# Side-chain swaps in a minibinder against a bacterial potassium transporter

An arginine at the end of a helix marked this site on a bacterial potassium transporter. Around it lay a leucine, several loop prolines and a short stretch of strand, all faced by an 88-residue helical minibinder. Nothing here was measured: structures and outcomes alike were computed.

Target sequence: MAGYLILGAGKFGHLALQRLHLRSPRSEFWLVDFNPQKLSDVTLKDSATHLVGTDAIAFLEEALNWASPPEWIIPAIPRHVAFNWLWRRRPPECRWHRVEAPAEVGQNLPFRQIGAEGELYLSLSTVLCPDDCPSPADSCYLTGFKRPFDLYGYLENLSCRDYSSLVVRSQQLAPGVGGYRPADLWHLWEQVLALTGKILISTACRCHGVSHCIQTD

Starting binder: GLEEMKEEVRKFLEKLLSKAKNEEMKELLRKAYKLYIENAKDERFLFYGLGWFYEDVKSLIENFGEDELKELVKELKEIEEEVKKRVV

Predicted starting complex, target first:
């Protein structure tokens, strides 16, 4: 049975629970949010669905160290989960500094905005995608525009002399529901520890992504 | 048209439900049909929704162990391919 760790119980966390449970009703689910009122709205009540009232990043670190971690991690909070997980677990001896992403990153994309933590939100769409978007592989459903490339591929190909670009690919599990595996996060961890200099760290699907940048000593 | 395509999928659903044994699985199959097929707003939505409906049907049959229904999964894939030809 697959296990799903859903980080966040807002609109998208509830959507993820509903759609994944519909497909895999006998799986274990963890829905995590520090705000208990967001958890109180859950109508799905069975012994395999766990409502966890705590910080999502802290719980992610705990769950990744279980003997049998959840198979899928579903980021559903307005933060770059993979990056914040790395930041939380960085060794005390490591001197990682958050820095601005290289200026050229995402400048040619239809959507680019800087978030409150200095992260980049990137998209190949100029409009907000609806909750029920079927997410076709080669085009934007809403606009009909054929994608010239996958966003994660664009980001993966950015590595150069000045910085390394590391990407956690978000796999689409259902419409509006993206996730990655524990192994993807451990691989990212190993890659960051093996590198020096400027590192662009992204999570992205075909159409949307979020990037942080660090400078290591 | 859109309604003709939806009707073809609905007939498949009725056939599947008539052979299915587990009532919980039947309820989930009806919810998946409503989510992806009944609520489809146009032919493109229906085509892509049919792909997600296929994944749900396949997964539910596996989850509930109704192996006799696996041959019907192939029928749904054929319907998806026919819809693709009309939309693309």
């Amino acid at each position: 049975m697959a296990g799903y760790l859903i980080l966040g119980a807002g609109k998208f966390g509830h959507l993820a629970l509903q759609r994944l449970h519909l497909r895999s009703p006998r799986s274990e689910f963890w829905l995590v949010d520090f705000n208990p009122q967001k958890l109180s709205d859950v109508t799905l009540k069975d012994s395999a669905t766990h409502l966890v009232g705590t910080d999502a990043i802290a719980f992610l670190e705990e769950a990744l160290n279980w003997a049998s971690p959840p198979e899928w991690i579903i980021p559903a909070i307005p933060r770059h989960v993979a990056f914040n997980w790395l930041w939380r677990r960085r060794p005390p001896e490591c001197r990682w500094h958050r820095v601005e992403a290289p200026a050229e990153v995402g400048q040619n994309l239809p959507f680019r905005q800087i978030g409150a933590e200095g992260e980049l939100y990137l998209s190949l769409s100029t409009v907000l995608c609806p909750d029920d978007c079927p997410s076709p592989a080669d085009s934007c459903y809403l606009t009909g525009f054929k994608r010239p490339f996958d966003l994660y591929g664009y980001l993966e190909n950015l590595s150069c002399r000045d910085y390394s670009s590391l990407v956690v690919r978000s796999q689409q599990l259902a419409p509006g529901v993206g996730g990655y595996r524990p192994a993807d996060l451990w691989h990212l961890w190993e890659q960051v520890l093996a590198l020096t200099g400027k590192i662009l760290i992204s999570t992205a699907c075909r159409c949307h992504g979020v990037s942080h940048c660090i400078q290591t000593d | 048209g859109l309604e003709e395509m939806k009707e073809e999928v609905r007939k498949f659903l009725e056939k599947l439900l008539s052979k299915a044994k587990n009532e919980e699985m039947k309820e989930l199959l009806r919810k998946a049909y409503k989510l992806y097929i009944e609520n489809a707003k146009d032919e493109r939505f229906l085509f892509y929704g049919l792909g997600w409906f296929y994944e749900d049907v396949k997964s539910l049959i596996e989850n509930f162990g109704e192996d006799e229904l696996k041959e019907l999964v192939k029928e749904l894939k054929e319907i998806e391919e026919e819809v693709k030809k009309r939309v693309v």

That arginine, target Arg23, met binder Trp52, Asp56 and Ser59. All three sat on the binder's third helix, which ran from target Tyr141 to target Pro25 and Arg26, while the second helix covered target Leu22. Each design was made from the best one so far, called the working design.

1. The predicted effect of L60A, on the third helix, was much weaker binding. Binder Leu60 had rested against target Pro25, and with alanine the binder could not be placed reliably. A methyl group was probably too short to reach the proline ring.

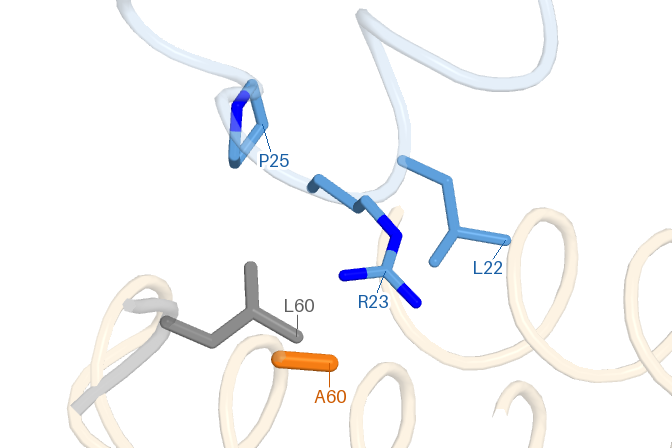
L60A beside target Leu22, Arg23 and Pro25, with the old side chain gray, the new one orange and target residues blue. Each close-up shows one of several predicted models, with close polar atoms joined by dashes; a bond that most other predictions lack is treated as absent in the text.

2. The model indicated that W52E with N63D weakened the interface. Binder Trp52 had covered target Arg23 and Gln172 through Pro175 and hydrogen-bonded to the Pro134 backbone. Glutamate formed a salt bridge with Arg23 but otherwise kept only Pro175, while binder position 63 stayed peripheral. Losing the broad indole ring was a plausible cause, although W52E was never tested alone.

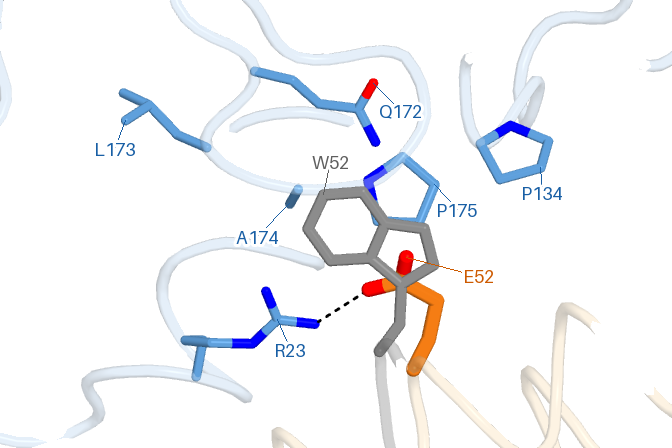
W52E with target Arg23, Pro134 and Gln172 through Pro175.

3. Had the binder taken on F45M, the predicted result would have been essentially unchanged binding. Phe45, early in the third helix, had touched target Asp132, Pro134 and Tyr141, whereas methionine only grazed Tyr141. The ring therefore seemed dispensable, but the swap was not kept.

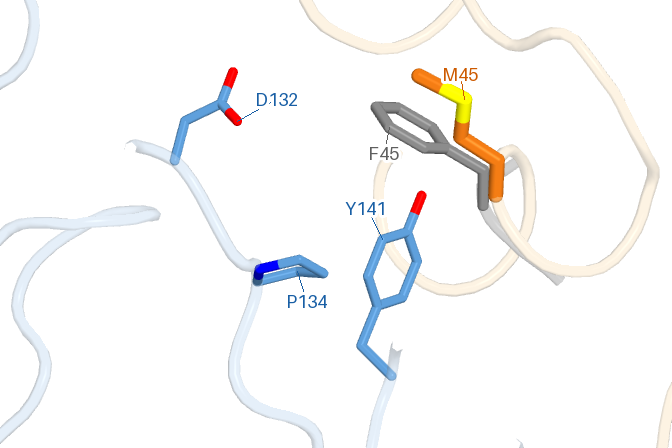
F45M with target Asp132, Pro134 and Tyr141.

4. In simulations of the complex, the E55K variant was predicted to bind more favorably than the working design, and replaced it. Both glutamate and lysine at this third-helix position merely brushed target Arg23, so the contacts did not explain the gain.

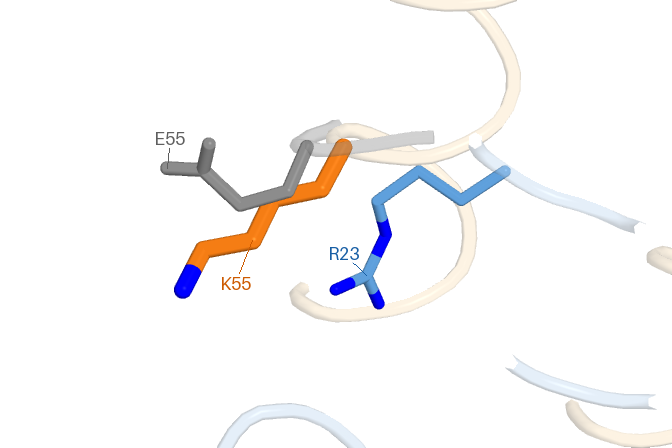
E55K beside target Arg23.

5. The variant with F45N, Y48F and D56E was expected to lose much of its affinity, and it had no dependable pose. Binder Phe45 had met target Asp132 and Tyr141, binder Tyr48 had lain on target Pro134 and Pro136, and binder Asp56 had paired with target Arg23. With three contact points altered together, no single swap could be blamed.

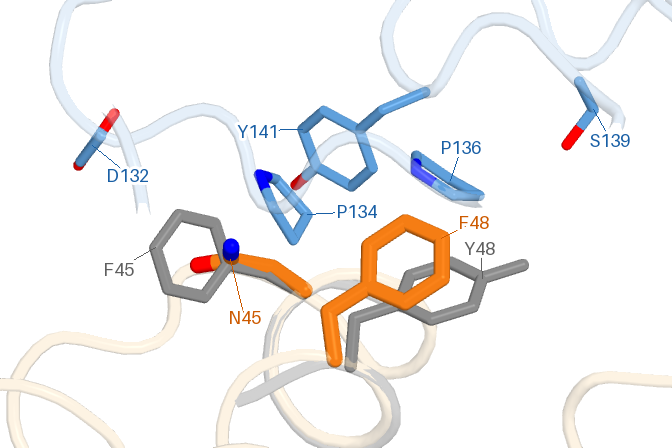
Y48F and F45N, laid onto the earlier design's pose, near target Asp132, Pro134, Pro136 and Tyr141.

6. The predicted effect of N63K, late in the third helix, was far weaker binding. In the working design, Asn63 leaned on target Pro25; with lysine, the binder's placement became uncertain. A positive charge may have been unwelcome near target Arg23 and Arg26.

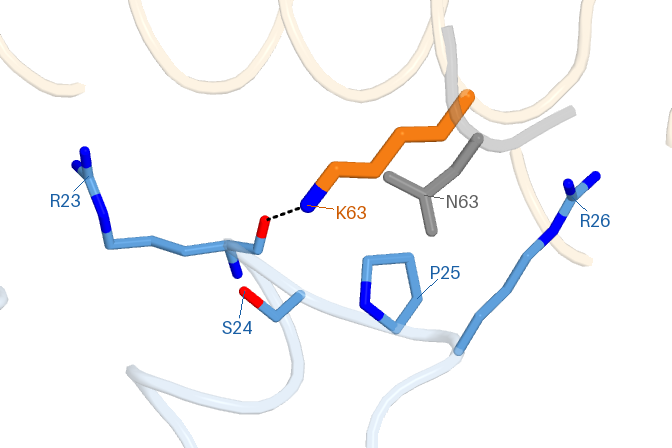
N63K with target Arg23 through Arg26.

7. According to the model, N63D alone greatly weakened the interface. Aspartate gave up the packing on target Pro25 and only skirted Arg23 through Arg26. Since both charges fared badly, simple electrostatics could not account for this position.

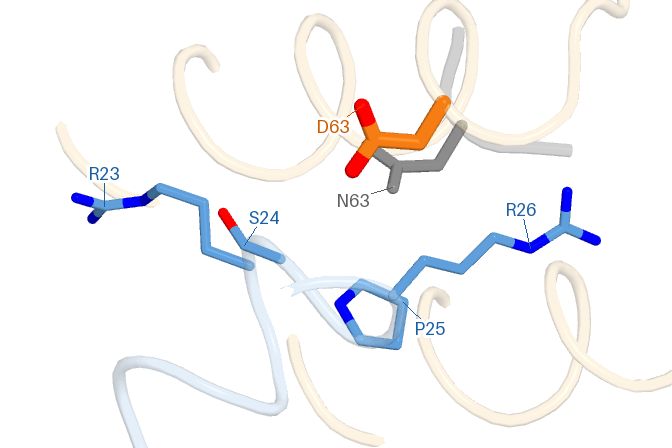
N63D with target Arg23 through Arg26.

8. Had the binder adopted K41R, L60Y and N63W, a large loss of binding would have been expected. Binder loop position 41 kept its salt bridge to target Asp132. Binder Tyr60 traded packing on target Pro25 for a hydrogen bond to the Leu22 backbone, and binder Trp63 lay against Pro25 and Arg26. Binder Ser59 meanwhile lost hold of target Arg23, suggesting that the two bulky rings disturbed the helix's seating.

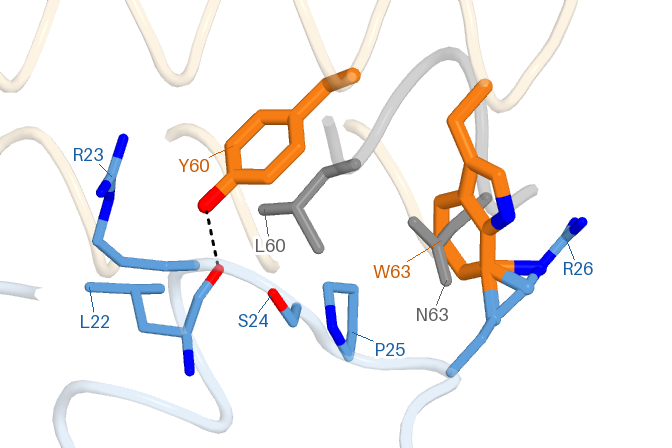
N63W and L60Y with target Leu22 through Arg26.

9. In simulations, the variant with L28N, F45M and V88Q was computed to bind more favorably, and it became the working design. Leu28, on the binder's second helix, had touched target Leu22 and Pro25; asparagine stayed against Leu22 and hydrogen-bonded to its backbone. Binder Met45 met target Tyr141, while binder position 88 made no lasting contact before or after. Binder Lys31 also took over from Ala32 against target Leu22. An amide suits exposed backbone near a helix end, which may have helped, but L28N was not isolated.

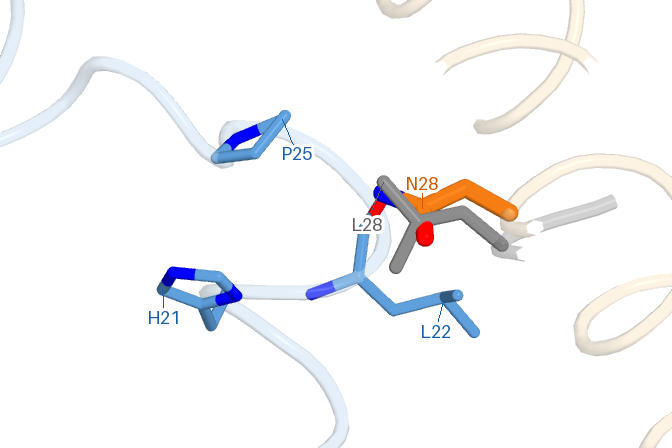
L28N with target His21, Leu22 and Pro25.

10. The variant with A32G, S59V and F64L was predicted to lose a great deal of affinity. Binder Val59 still touched target Arg23 but lacked the hydroxyl with which serine had bonded to its backbone. Binder Leu64 preserved the contacts with target Pro25 and Arg26, and Gly32, like alanine, hardly reached target Leu22. The missing hydrogen bond could have contributed, as could the poor fit of glycine and valine to helices.

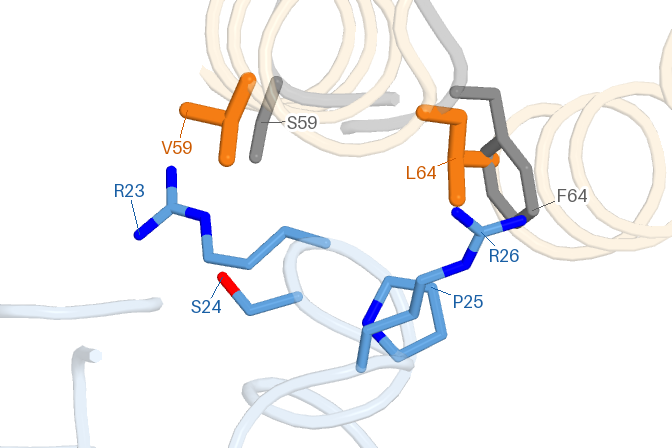
F64L and S59V with target Arg23 through Arg26.

11. The expected effect of Y48N, D56T and L60W was much weaker binding, and no trustworthy pose emerged. These third-helix swaps removed the ring lying on target Pro134, Pro136 and Tyr141, took away the charge paired with Arg23, and added bulk beside Pro25. Any of them might have been responsible.

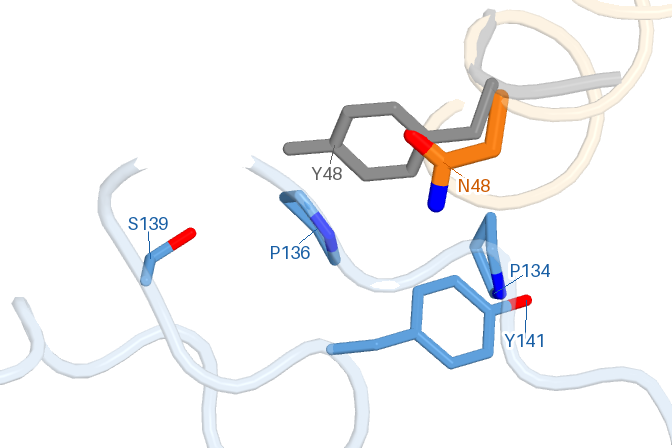
Y48N, laid onto the earlier design's pose, near target Pro134, Pro136, Ser139 and Tyr141.

12. The model indicated that D56A sharply weakened the interface. Binder Asp56 had packed against target Arg23 and formed a salt bridge with it, whereas alanine scarcely reached it. Binder Trp52 also lost contact with Arg23, so the carboxylate may have positioned the arginine as well as balancing its charge.

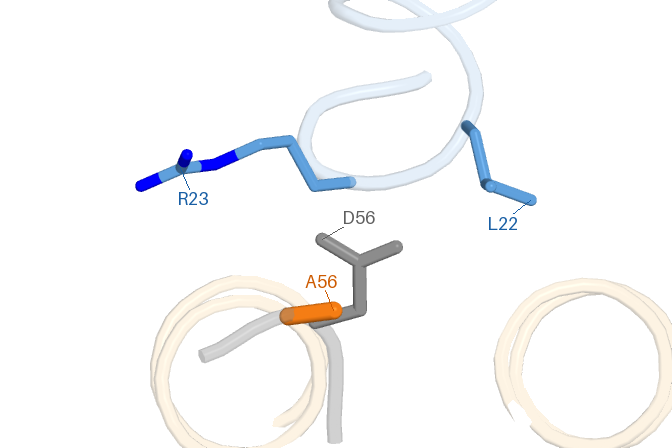
D56A with target Leu22 and Arg23.

13. Had the binder taken on D56E, the computed result would have been a large loss of binding. Glutamate kept the packing and salt bridge with target Arg23 and even added a hydrogen bond to its backbone, although binder Leu35 left target Arg19. The contacts did not readily explain so large a loss; the position seemed to need aspartate's shorter reach as well as its charge.

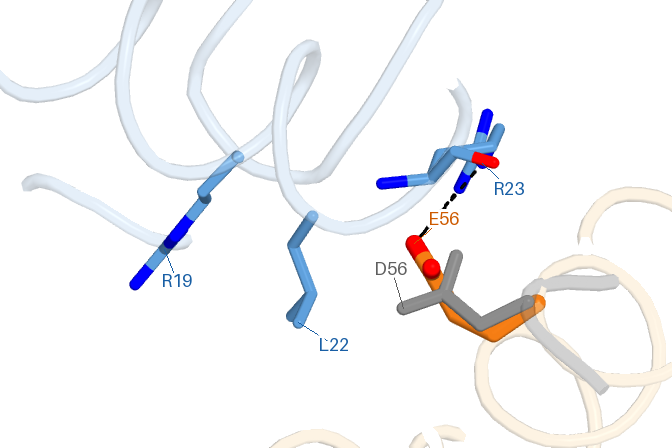
D56E with target Arg19, Leu22 and Arg23.

14. In the simulated complex, the variant with M45Q and N63D was predicted to bind less favorably than the working design. Binder Gln45 still touched target Tyr141, though with a more polar side chain, and binder Asp63 lost the packing that asparagine now made on target Ser24. Either swap could have carried the cost.

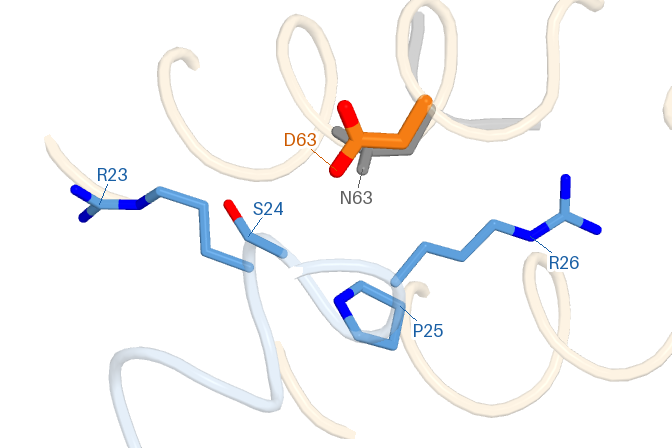
N63D beside target Arg23, Ser24, Pro25 and Arg26.

15. The variant with S59D and N63D was expected to suffer a steep fall in affinity, and it could not be positioned with confidence. Binder Ser59 had bonded to the backbone of target Arg23, and binder Asn63 had touched target Ser24. Aspartate cannot donate a hydrogen bond as serine does, and acids at binder positions 56, 59 and 63 may have repelled one another.

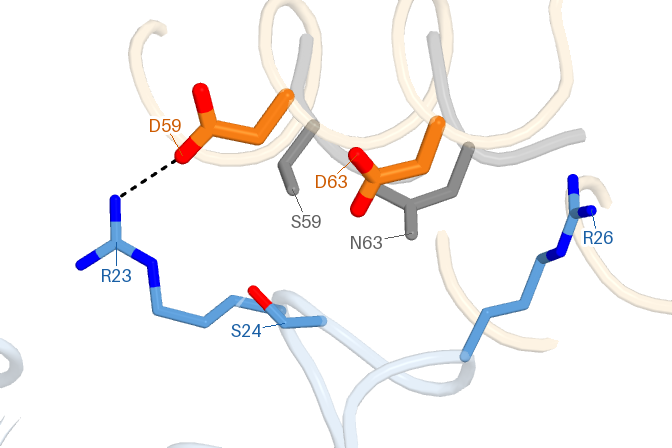
N63D and S59D with target Arg23, Ser24 and Arg26.

16. The predicted effect of A32S with N63D was stronger binding, and both swaps entered the working design. Ser32, on the binder's second helix, settled against target Leu22, which alanine had only grazed. Binder Asp63 again gave up the packing on target Ser24. Closer contact with Leu22 was a plausible source of the gain, but A32S was never tested alone.

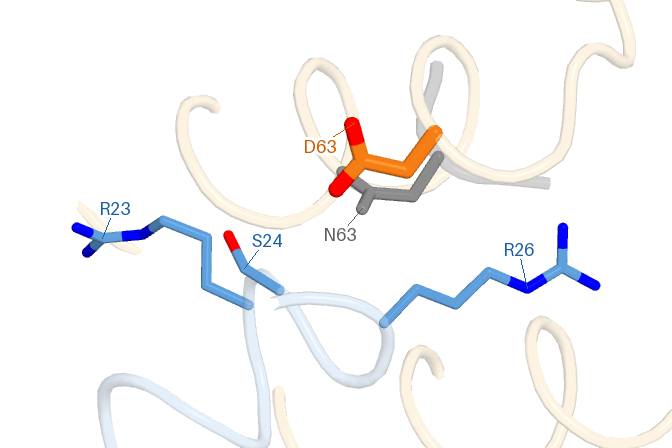
N63D with target Arg23, Ser24 and Arg26.

17. According to the model, R44V with K55W weakened the interface. Binder Arg44 had hydrogen-bonded to the backbone of target Tyr141, where valine offered only packing. Binder Trp55 kept lysine's contact with target Arg23, removed the like charge beside it and reached target Leu173, while binder Leu35 lost target Arg19. The new contacts apparently did not repay the losses.

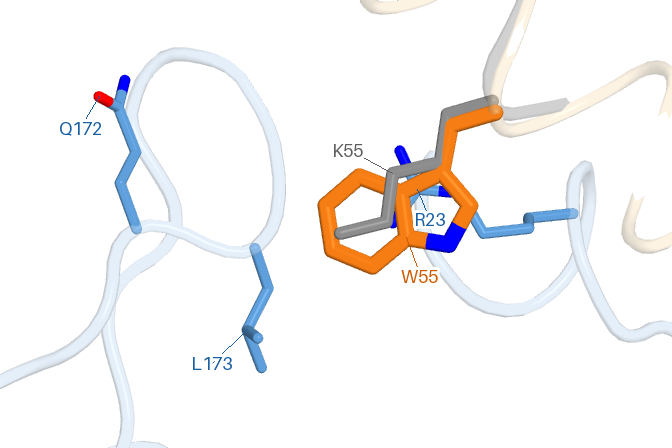
K55W with target Arg23, Gln172 and Leu173.

Design 16 was the best overall, carrying L28N, A32S, F45M, E55K, N63D and V88Q. It was predicted to bind far better than the starting design, with a confidently modelled interface.

Final binder: GLEEMKEEVRKFLEKLLSKAKNEEMKENLRKSYKLYIENAKDERMLFYGLGWFYKDVKSLIEDFGEDELKELVKELKEIEEEVKKRVQ

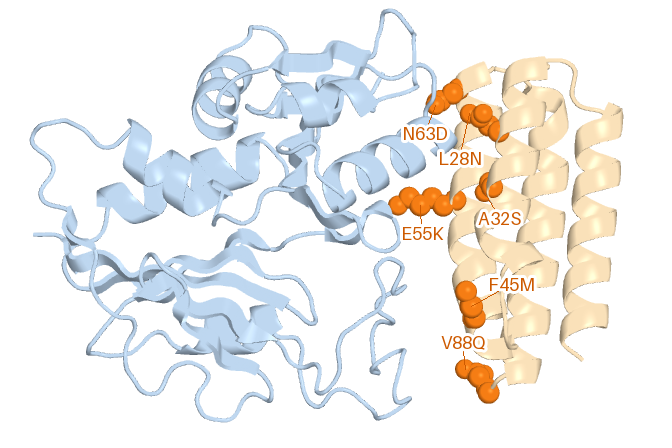
The final complex, with the target pale blue, the binder pale orange and side chains that differ from the start as orange spheres.

The predictions favored a binder that met target Arg23 with two short polar side chains: Asp56 for its charge and Ser59 for its backbone. Nonpolar packing flanked them, with binder Leu60 and Phe64 on target Pro25, binder Trp52 across target Gln172 through Pro175, and binder Tyr48 on target Pro134 and Pro136. Single swaps supported Asp56 and Leu60, while the case for the others rested on contacts and combined swaps.

At the edges, the predictions favored Lys55 over glutamate and, in combinations, the small polar Asn28 and Ser32 against target Leu22. Binder Arg44 supplied a hydrogen bond to target Tyr141, and position 45 accepted phenylalanine or methionine. The binder swaps to avoid were shrinking Leu60 and removing or lengthening the acid at 56; designs with large rings at 60, or lacking Tyr48, Trp52 or Ser59, also fared poorly. Charge at 63 called for caution, since lysine and aspartate each hurt predicted binding alone, and aspartate was part of a gain only alongside Ser32.